User: The target is a bacterial tRNA/rRNA methyltransferase SpoU type domain-containing protein.

Target sequence: MRVKKITELNRLSVEEFKSEPKTPLIIVLDNVRSLNNIGSVFRTSDAFLVEAVYLCGITATPPNVEIHKTALGAENSVAWAYYSDTDQAVEELKKNGYTLCAVEQAQNSIMLDELQLDSTKKYAVILGNEVKGVQQDVVSRCDCCVEIPQYGTKHSLNVSVAAGMVIWEFSKQLK

Starting antibody Fv, numbered sequentially along each chain: VH: QVQLVQSGAELKKPGSSVKVSCKASGYDFTYYFMNWVKQAPGQGLEWIGRILPYADSAHYNQDFKDKATLTVDKSTNTAYMELSSLRSEDTAVYYCAREYDESLLDWGQGTLVTVSS VL: DIQMTQSPSTLSASVGDRVTITCKASENIQNYLSWYQQKPGKAPKLLIYGASNLQTGVPSRFSGSGSGTDFTLTISSLQPDDFATYYCGQIAVDPITFGQGTKVEVK

Backbone model:
């Protein structure tokens, strides 16, 4: 086996990305504090053709040098919108027919490894603050809660790591 | 260089209002939260709220929700804080501070507001 | 609201001393903790962000440590320029909250 050269990867240009049919998936960042986490979500969203990233509340927006350090330009290809309140984003997504899933450790959650999506639907996944998680009233307005099973010593995953796992699984099922 | 230049000291009577300005330069004003912080004489720091110029959206400390109003003028790269119904306990130095890299990195020089009868 | 408690409130020290200031959060804030220095009549100045990262232009004698609820600012060898008031502040969640301050004064 040989590691491919960069010239062998055949990546889309930004213009090609913008015209490419997208995975029917929107990522909602509910008061995400870390600029590095925001940039990492953009980079993962670019990789899997995510429809858009919604930046809510305290979540910073592009252009931003610190976001760019982890996004590496993905913030210029992936569509995004800012909402001053996460509830506004939720309201708009419901009106537009998205099925909403909060990523949290909650009662009656669905484990990510047991999750089965409906390929005829479009989804929005909500990730929360590094300290407080997804706001409880936002969780209560979602159609489901998706939980990543954990067995170690830590209470939770880094939000960008959790985003990566969820984006992978959703993109795989919504192909 | 990032600079935040605030308006000058104010002497006000109880019941009046005051509008403090913070003119920003050296960065893209539109895409960074501008915070406001109160420091009463001999006291610590108290967060008032923040505003994102991009969305013209402000978030307030509950303690200041009925006291302060945050606005921006993107054409002049200026943030404003208006304090209403001034009382003696509103006497303080007020700072604007730009939020950068998960901290309050750049601070204005402060504006002394004195409320006396 | 997350309360930030600093100790001591006042600290007397001499040039060359090792100075330690502590800050305790009422809830886990991970590493979303900053340290500020303020001299009379001046705005606060950021020293440390993310609990332990030294801000550009801040002397290497300043260091920060801790995570979760317990944080420490250390000045390894106090200099004349370091007599000031120090504040910790958390930015993990709104409202942003600060400790009450620690005044470092000449012995």
């Amino acid at each position: 086996m040989r590691v491919k050269k960069i010239t062998e990867l055949n990546r889309l240009s930004v213009e090609e990305f913008k015209s490419e049919p997208k995975t029917p998936l929107i990522i909602v960042l509910d008061n995400v504090r870390s600029l590095n986490n925001i940039g990492s979500v953009f980079r993962t969203s670019d990789a899997f053709l995510v429809e858009a990233v919604y930046l809510c509340g305290i979540t910073a927006t592009p252009p931003n040098v610190e976001i760019h350090k982890t996004a590496l330009g993905a913030e210029n290809s992936v569509a995004w919108a800012y909402y001053s309140d996460t509830d506004q984003a939720v309201e708009e997504l419901k009106k537009n027919g998205y099925t909403l899933c909060a990523v949290e450790q909650a009662q009656n959650s669905i484990m990510l490894d047991e999750l089965q999506l409906d390929s005829t639907k479009k989804y929005a996944v909500i990730l929360g603050n590094e300290v407080k998680g997804v706001q409880q009233d936002v969780v209560s307005r979602c159609d489901c809660c998706v939980e990543i099973p954990q067995y170690g010593t830590k209470h939770s995953l880094n939000v960008s790591v959790a985003a990566g796992m969820v984006i992978w699984e959703f993109s795989k099922q919504l192909k | 260089q990032v600079q935040l230049v605030q308006s000058g000291a104010e002497l006000k009577k109880p019941g009046s209002s005051v509008k403090v300005s913070c003119k920003a330069s050296g960065y893209d004003f539109t895409y960074y939260f501008m915070n406001w912080v109160k420091q009463a004489p001999g006291q610590g720091l108290e967060w008032i709220g923040r505003i994102l110029p991009y969305a013209d959206s402000a978030h307030y400390n509950q303690d200041f929700k009925d006291k302060a109003t945050l606005t921006v003028d993107k054409s002049t790269n200026t943030a404003y804080m208006e304090l209403s119904s001034l009382r003696s306990e509103d006497t303080a130095v007020y700072y604007c501070a730009r939020e950068y890299d998960e901290s309050l990195l750049d601070w204005g020089q402060g504006t002394l507001v004195t409320v006396s009868s | 609201d997350i309360q930030m408690t600093q100790s001591p409130s006042t600290l007397s020290a001499s040039v060359g001393d090792r100075v330690t200031i502590t800050c305790k959060a009422s809830e886990n804030i991970q590493n979303y903790l900053s340290w500020y220095q303020q001299k009379p009549g001046k705005a606060p100045k950021l020293l440390i962000y993310g609990a332990s990262n030294l801000q550009t232009g801040v002397p290497s004698r300043f260091s920060g440590s801790g995570s979760g609820t317990d944080f420490t600012l250390t000045i390894s060898s106090l200099q004349p320029d370091d007599f000031a008031t120090y504040y910790c502040g958390q930015i993990a969640v709104d409202p942003i909250t600060f400790g009450q301050g620690t005044k470092v004064e000449v012995k």

Expert: All structures and changes in binding described here are computed predictions, not measurements.

User: What does VL Q30N do?

Expert: VL Q30N ranks about level with the starting design, which remains the current lead. In CDR-L1, the glutamine lies against target E130 and V131 and hydrogen-bonds to the E130 backbone. Asparagine, one methylene shorter, keeps only the V131 contact, which suggests that reaching E130 from here adds little.

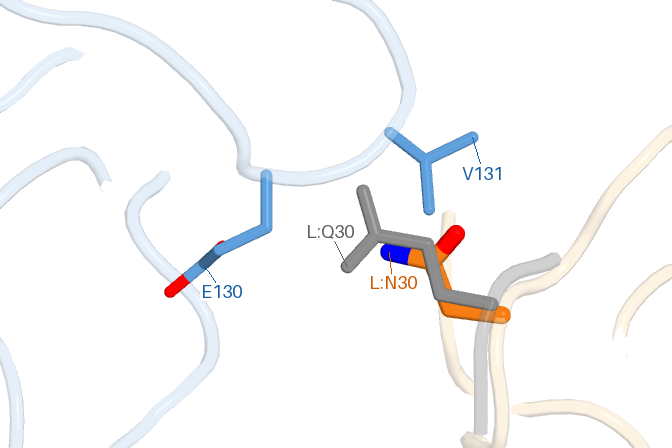
VL Q30N near target E130 and V131, with the old side chain in gray, the new one in orange and target residues in blue. In every panel, a dashed line is a polar contact in that particular model; the text follows the consensus of the predictions, so the two can differ.

User: How does VH Y32W fare?

Expert: VH Y32W ranks better and becomes the current lead. The CDR-H1 tyrosine only grazes target N64 and V65, whereas tryptophan settles against target L35 and N64. Its larger ring probably fills space that tyrosine leaves open.

Other contacts shift too. VH S57 meets target Y82, VH Y100 replaces VH D101 against target E66, and the hydrogen bond to the target L35 backbone passes from VH E102 to VH D101. VL Q30 loses its packing against target E130. The gain may therefore reflect these adjustments as well as the ring itself.

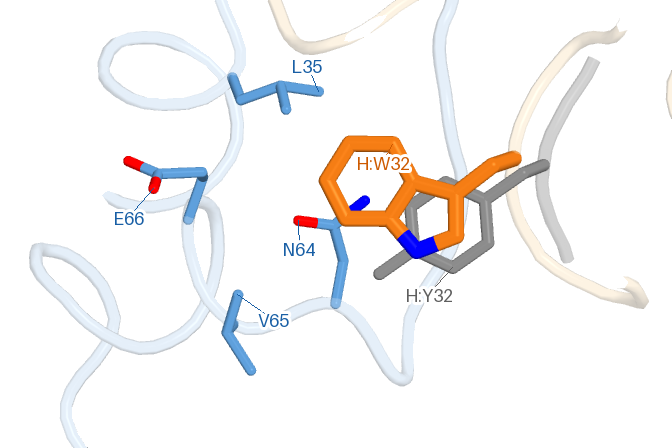
VH Y32W with target L35, N64, V65 and E66.

User: What about VH Y31F?

Expert: With VH Y31F the ranking is essentially unchanged, so the current lead keeps its tyrosine. Either ring at this CDR-H1 position rests on target P63. Aromatic faces pair well with proline, and the hydroxyl appears dispensable.

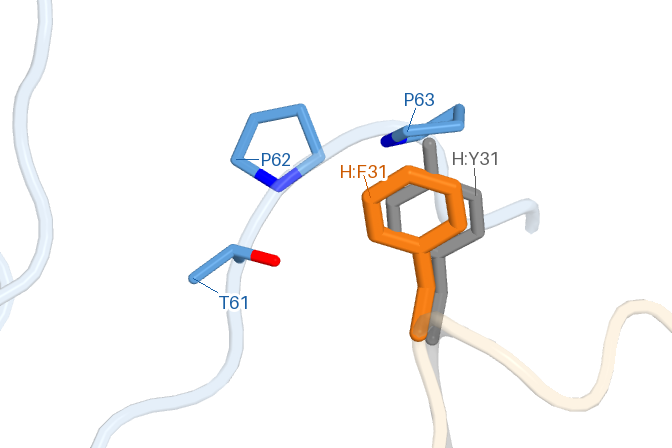
VH Y31F beside target T61, P62 and P63.

User: What happens with VL Y32N?

Expert: VL Y32N scores below the current lead and is dropped. This CDR-L1 tyrosine spans target R33, E130 and V131, while asparagine just brushes V131. A small amide seems unable to replace the broad surface that the ring lays across these loop residues.

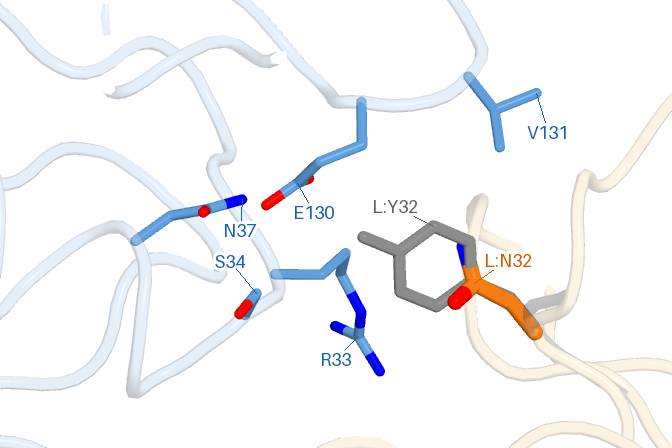
VL Y32N among target R33, S34, N37, E130 and V131.

User: And VH S57L?

Expert: VH S57L ranks far worse than the current lead and is not kept. The CDR-H2 serine sits against target Y82. The leucine variant has no reliably predicted binding arrangement, so its contacts cannot explain the result. One possibility is that the bulky side chain lacks room.

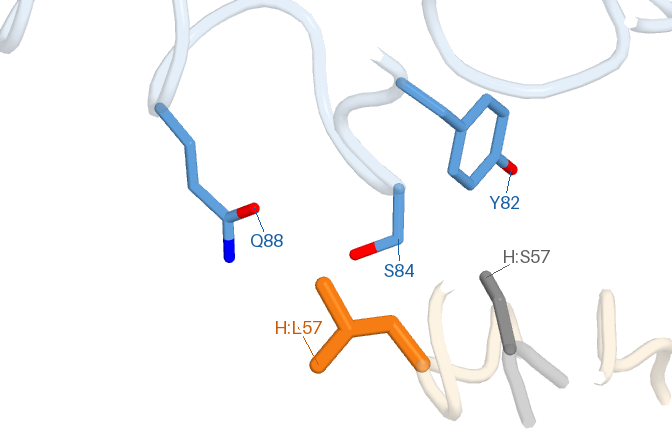
VH S57L with target Y82, S84 and Q88.

User: How does VL Y32G compare?

Expert: VL Y32G is expected to be a much weaker binder, and the current lead stands. Without a side chain, the position gives up target R33, E130 and V131 and makes no consistent contact. Elsewhere, VH F33 gains contact with target A60 and VH S57 hydrogen-bonds to target Y82, but these do not compensate. Besides removing the ring, glycine may loosen CDR-L1.

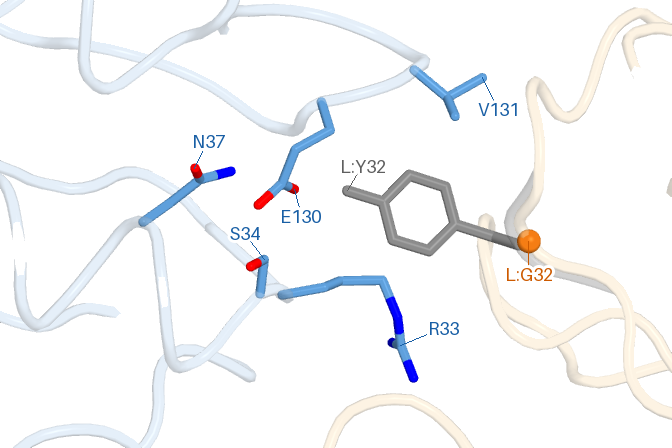
VL Y32G and the target region around R33, E130 and V131.

User: What is the effect of VL Y32K?

Expert: VL Y32K ranks worse than the current lead, so tyrosine stays. Lysine lies along target E130 but loses R33 and V131, and no salt bridge is predicted despite the opposite charges. VH E102 also ends up near target E130, bringing two negative charges together. A flexible charged chain appears to be a poor substitute for the flat ring.

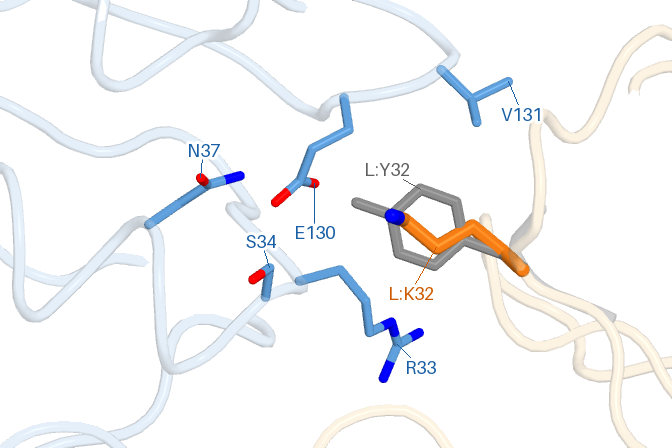
VL Y32K shown with target R33, E130, V131 and nearby residues.

User: Where does VH Y100W land?

Expert: VH Y100W scores below the current lead and is set aside. In CDR-H3, the tyrosine both leans on target E66 and hydrogen-bonds to it. Tryptophan preserves the packing but not the bond, so the tyrosine hydroxyl is probably better placed to meet this helix residue.

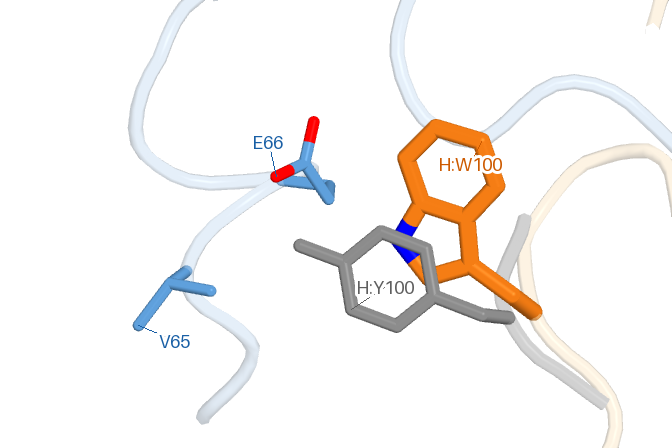
VH Y100W next to target V65 and E66.

User: What does VH Y31I do?

Expert: VH Y31I scores far below the current lead and is discarded. Tyrosine rests on target P63, but with isoleucine the modelled complex is too uncertain to read contacts from. Since phenylalanine is tolerated here, the position seems to need a flat aromatic ring, and hydrophobicity alone may not suffice.

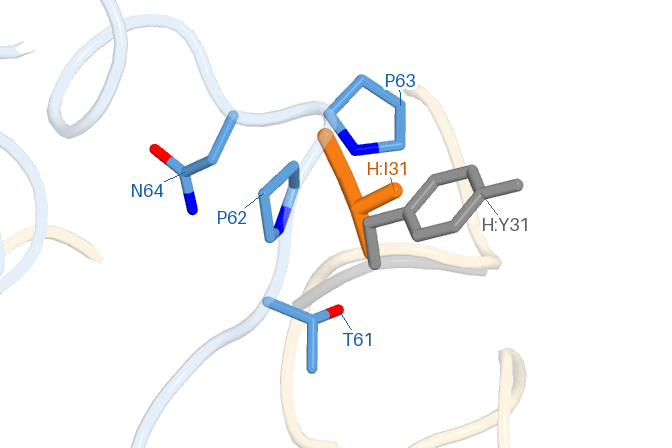
VH Y31I alongside target T61, P62, P63 and N64.

User: How about VH R50L?

Expert: VH R50L ranks about the same as the current lead and is not carried forward. The CDR-H2 arginine sits close to target R33, another positive charge. Leucine removes that pairing and touches target I58, while VH F33 gains target T59 and A60, and VH S57 hydrogen-bonds to target Y82.

However, VL Y32 and VL I91 lose their packing against target R33, and VL Q30 loses target V131. The gains on VH and the losses on VL plausibly cancel.

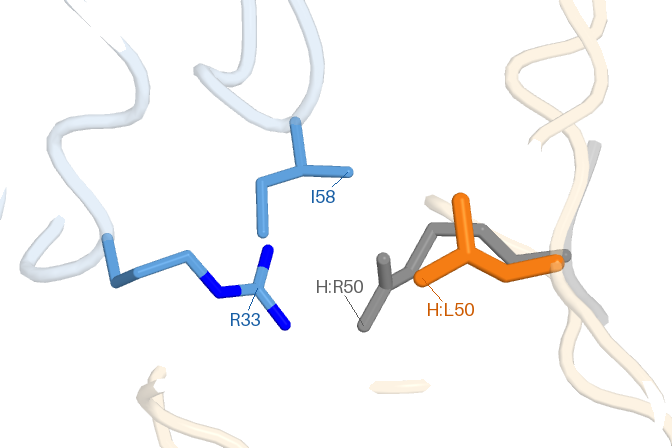
VH R50L with target R33 and I58.

User: What happens with VH Y54Q?

Expert: A much weaker binder is expected from VH Y54Q, so the current lead is unchanged. The CDR-H2 tyrosine lies against W80 on a target strand. Glutamine instead hydrogen-bonds to target T61 and the P62 backbone, and VH H59 gains a bond to target Y82.

Meanwhile, VH W32 and VH D101 lose their interactions with target L35, and VH Y100 no longer packs against target E66. The new hydrogen bonds apparently cannot repay the loss of the W80 contact and the disturbance in the other loops.

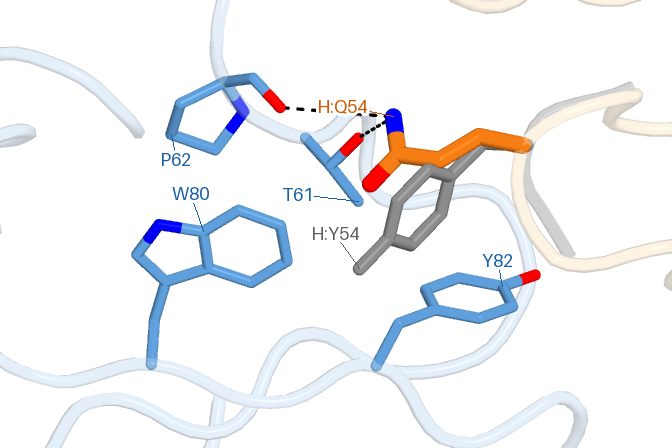
VH Y54Q among target T61, P62, W80 and Y82.

User: And VH S57A?

Expert: VH S57A scores above the current lead and is carried forward with VH Y32W. Alanine retains serine's contact with target Y82 and adds target S84. A methyl group may fit this spot without the cost of partly burying a hydroxyl. Given the leucine result, small size seems to matter as well as nonpolar character.

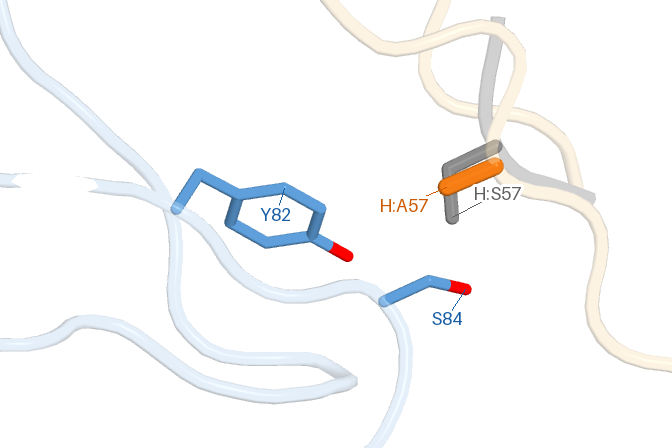
VH S57A beside target Y82 and S84.

User: How does VL I91Q fare?

Expert: VL I91Q ranks worse, and the current lead keeps isoleucine. Both residues hydrogen-bond to target R33 through their backbone in CDR-L3, but only isoleucine also packs against it. Arginine has a nonpolar stretch below its charged tip, which may explain why a hydrophobic neighbour suits it better than an amide here.

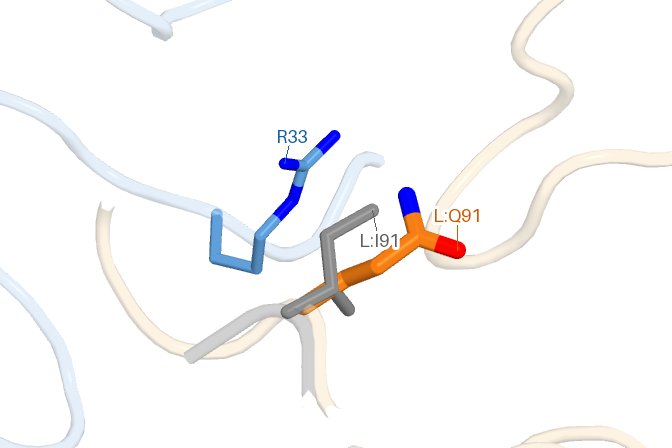
VL I91Q next to target R33.

User: What about VL A92V?

Expert: VL A92V is expected to be a stronger binder, and this variant becomes the current lead. Valine keeps alanine's contact with target V131 and its backbone hydrogen bond to target N129, and also reaches target R33. Its two extra methyl groups likely tighten the fit of CDR-L3.

Further away, VH H59 gains a hydrogen bond to target S84, and the VH D101 backbone gains one to target R33. VH D101 is also no longer close to the like-charged target E66. These shifts may contribute, although VL Q30 loses contact with target V131.

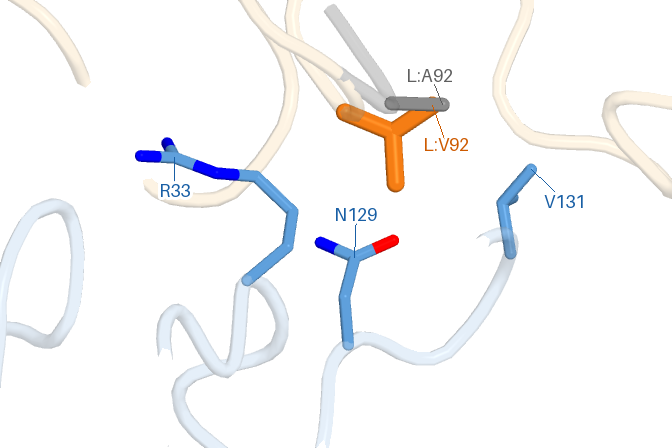
VL A92V with target R33, N129 and V131.

User: What is the effect of VH Y54L?

Expert: VH Y54L scores on a par with the current lead, which stays as it is. Tyrosine touches target W80 and Y82 in this lead, whereas leucine touches T61 and W80. Set beside the glutamine variant, this suggests that hydrophobic contact with W80 matters more than having an aromatic ring.

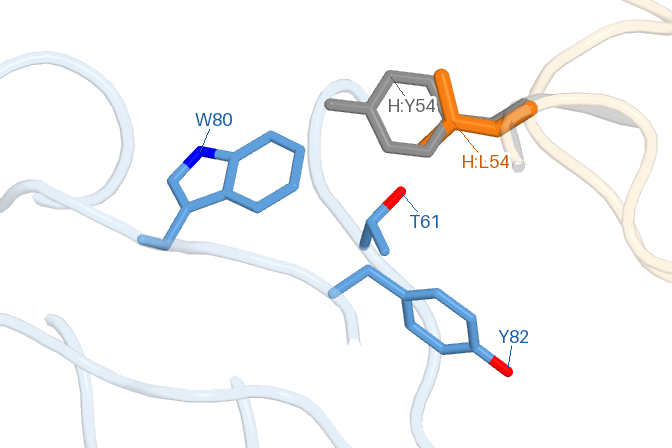
VH Y54L near target T61, W80 and Y82.

User: Which design is best overall?

Expert: The design combining VH Y32W/S57A with VL A92V is best. It ranks far better than the starting design, and its interface is predicted with confidence.

Its sequence: VH: QVQLVQSGAELKKPGSSVKVSCKASGYDFTYWFMNWVKQAPGQGLEWIGRILPYADAAHYNQDFKDKATLTVDKSTNTAYMELSSLRSEDTAVYYCAREYDESLLDWGQGTLVTVSS VL: DIQMTQSPSTLSASVGDRVTITCKASENIQNYLSWYQQKPGKAPKLLIYGASNLQTGVPSRFSGSGSGTDFTLTISSLQPDDFATYYCGQIVVDPITFGQGTKVEVK

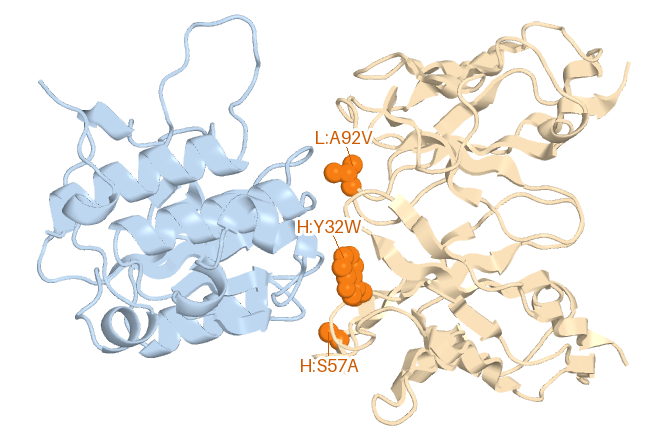
The whole final complex, with the target in pale blue, the binder in pale orange and the side chains of VH Y32W/S57A and VL A92V as orange spheres.

User: What does this target want from a binder?

Expert: The predictions favor close packing, with each side chain sized to its site. On VH, that means an aromatic ring at 31 for target P63, tryptophan at 32 for target L35 and N64, and tyrosine at 100 to hydrogen-bond with target E66. Along target W80, Y82 and S84, they favor a sizeable hydrophobic residue at VH 54, either tyrosine or leucine, and a small alanine at VH 57.

On VL, they favor Y32, I91 and V92 around target R33, E130 and V131. Modelled salt bridges join VH E99 to target R33 and VL E27 to target K132, though no variant tests them. VL 30 and VH 50 each tolerate the one mutation tried.

The changes to avoid, by these predictions, are removing the ring at VH 31 or VL 32, adding bulk at VH 57 or VH 100, and trading hydrophobic packing for glutamine at VH 54 or VL 91, even where new hydrogen bonds appear.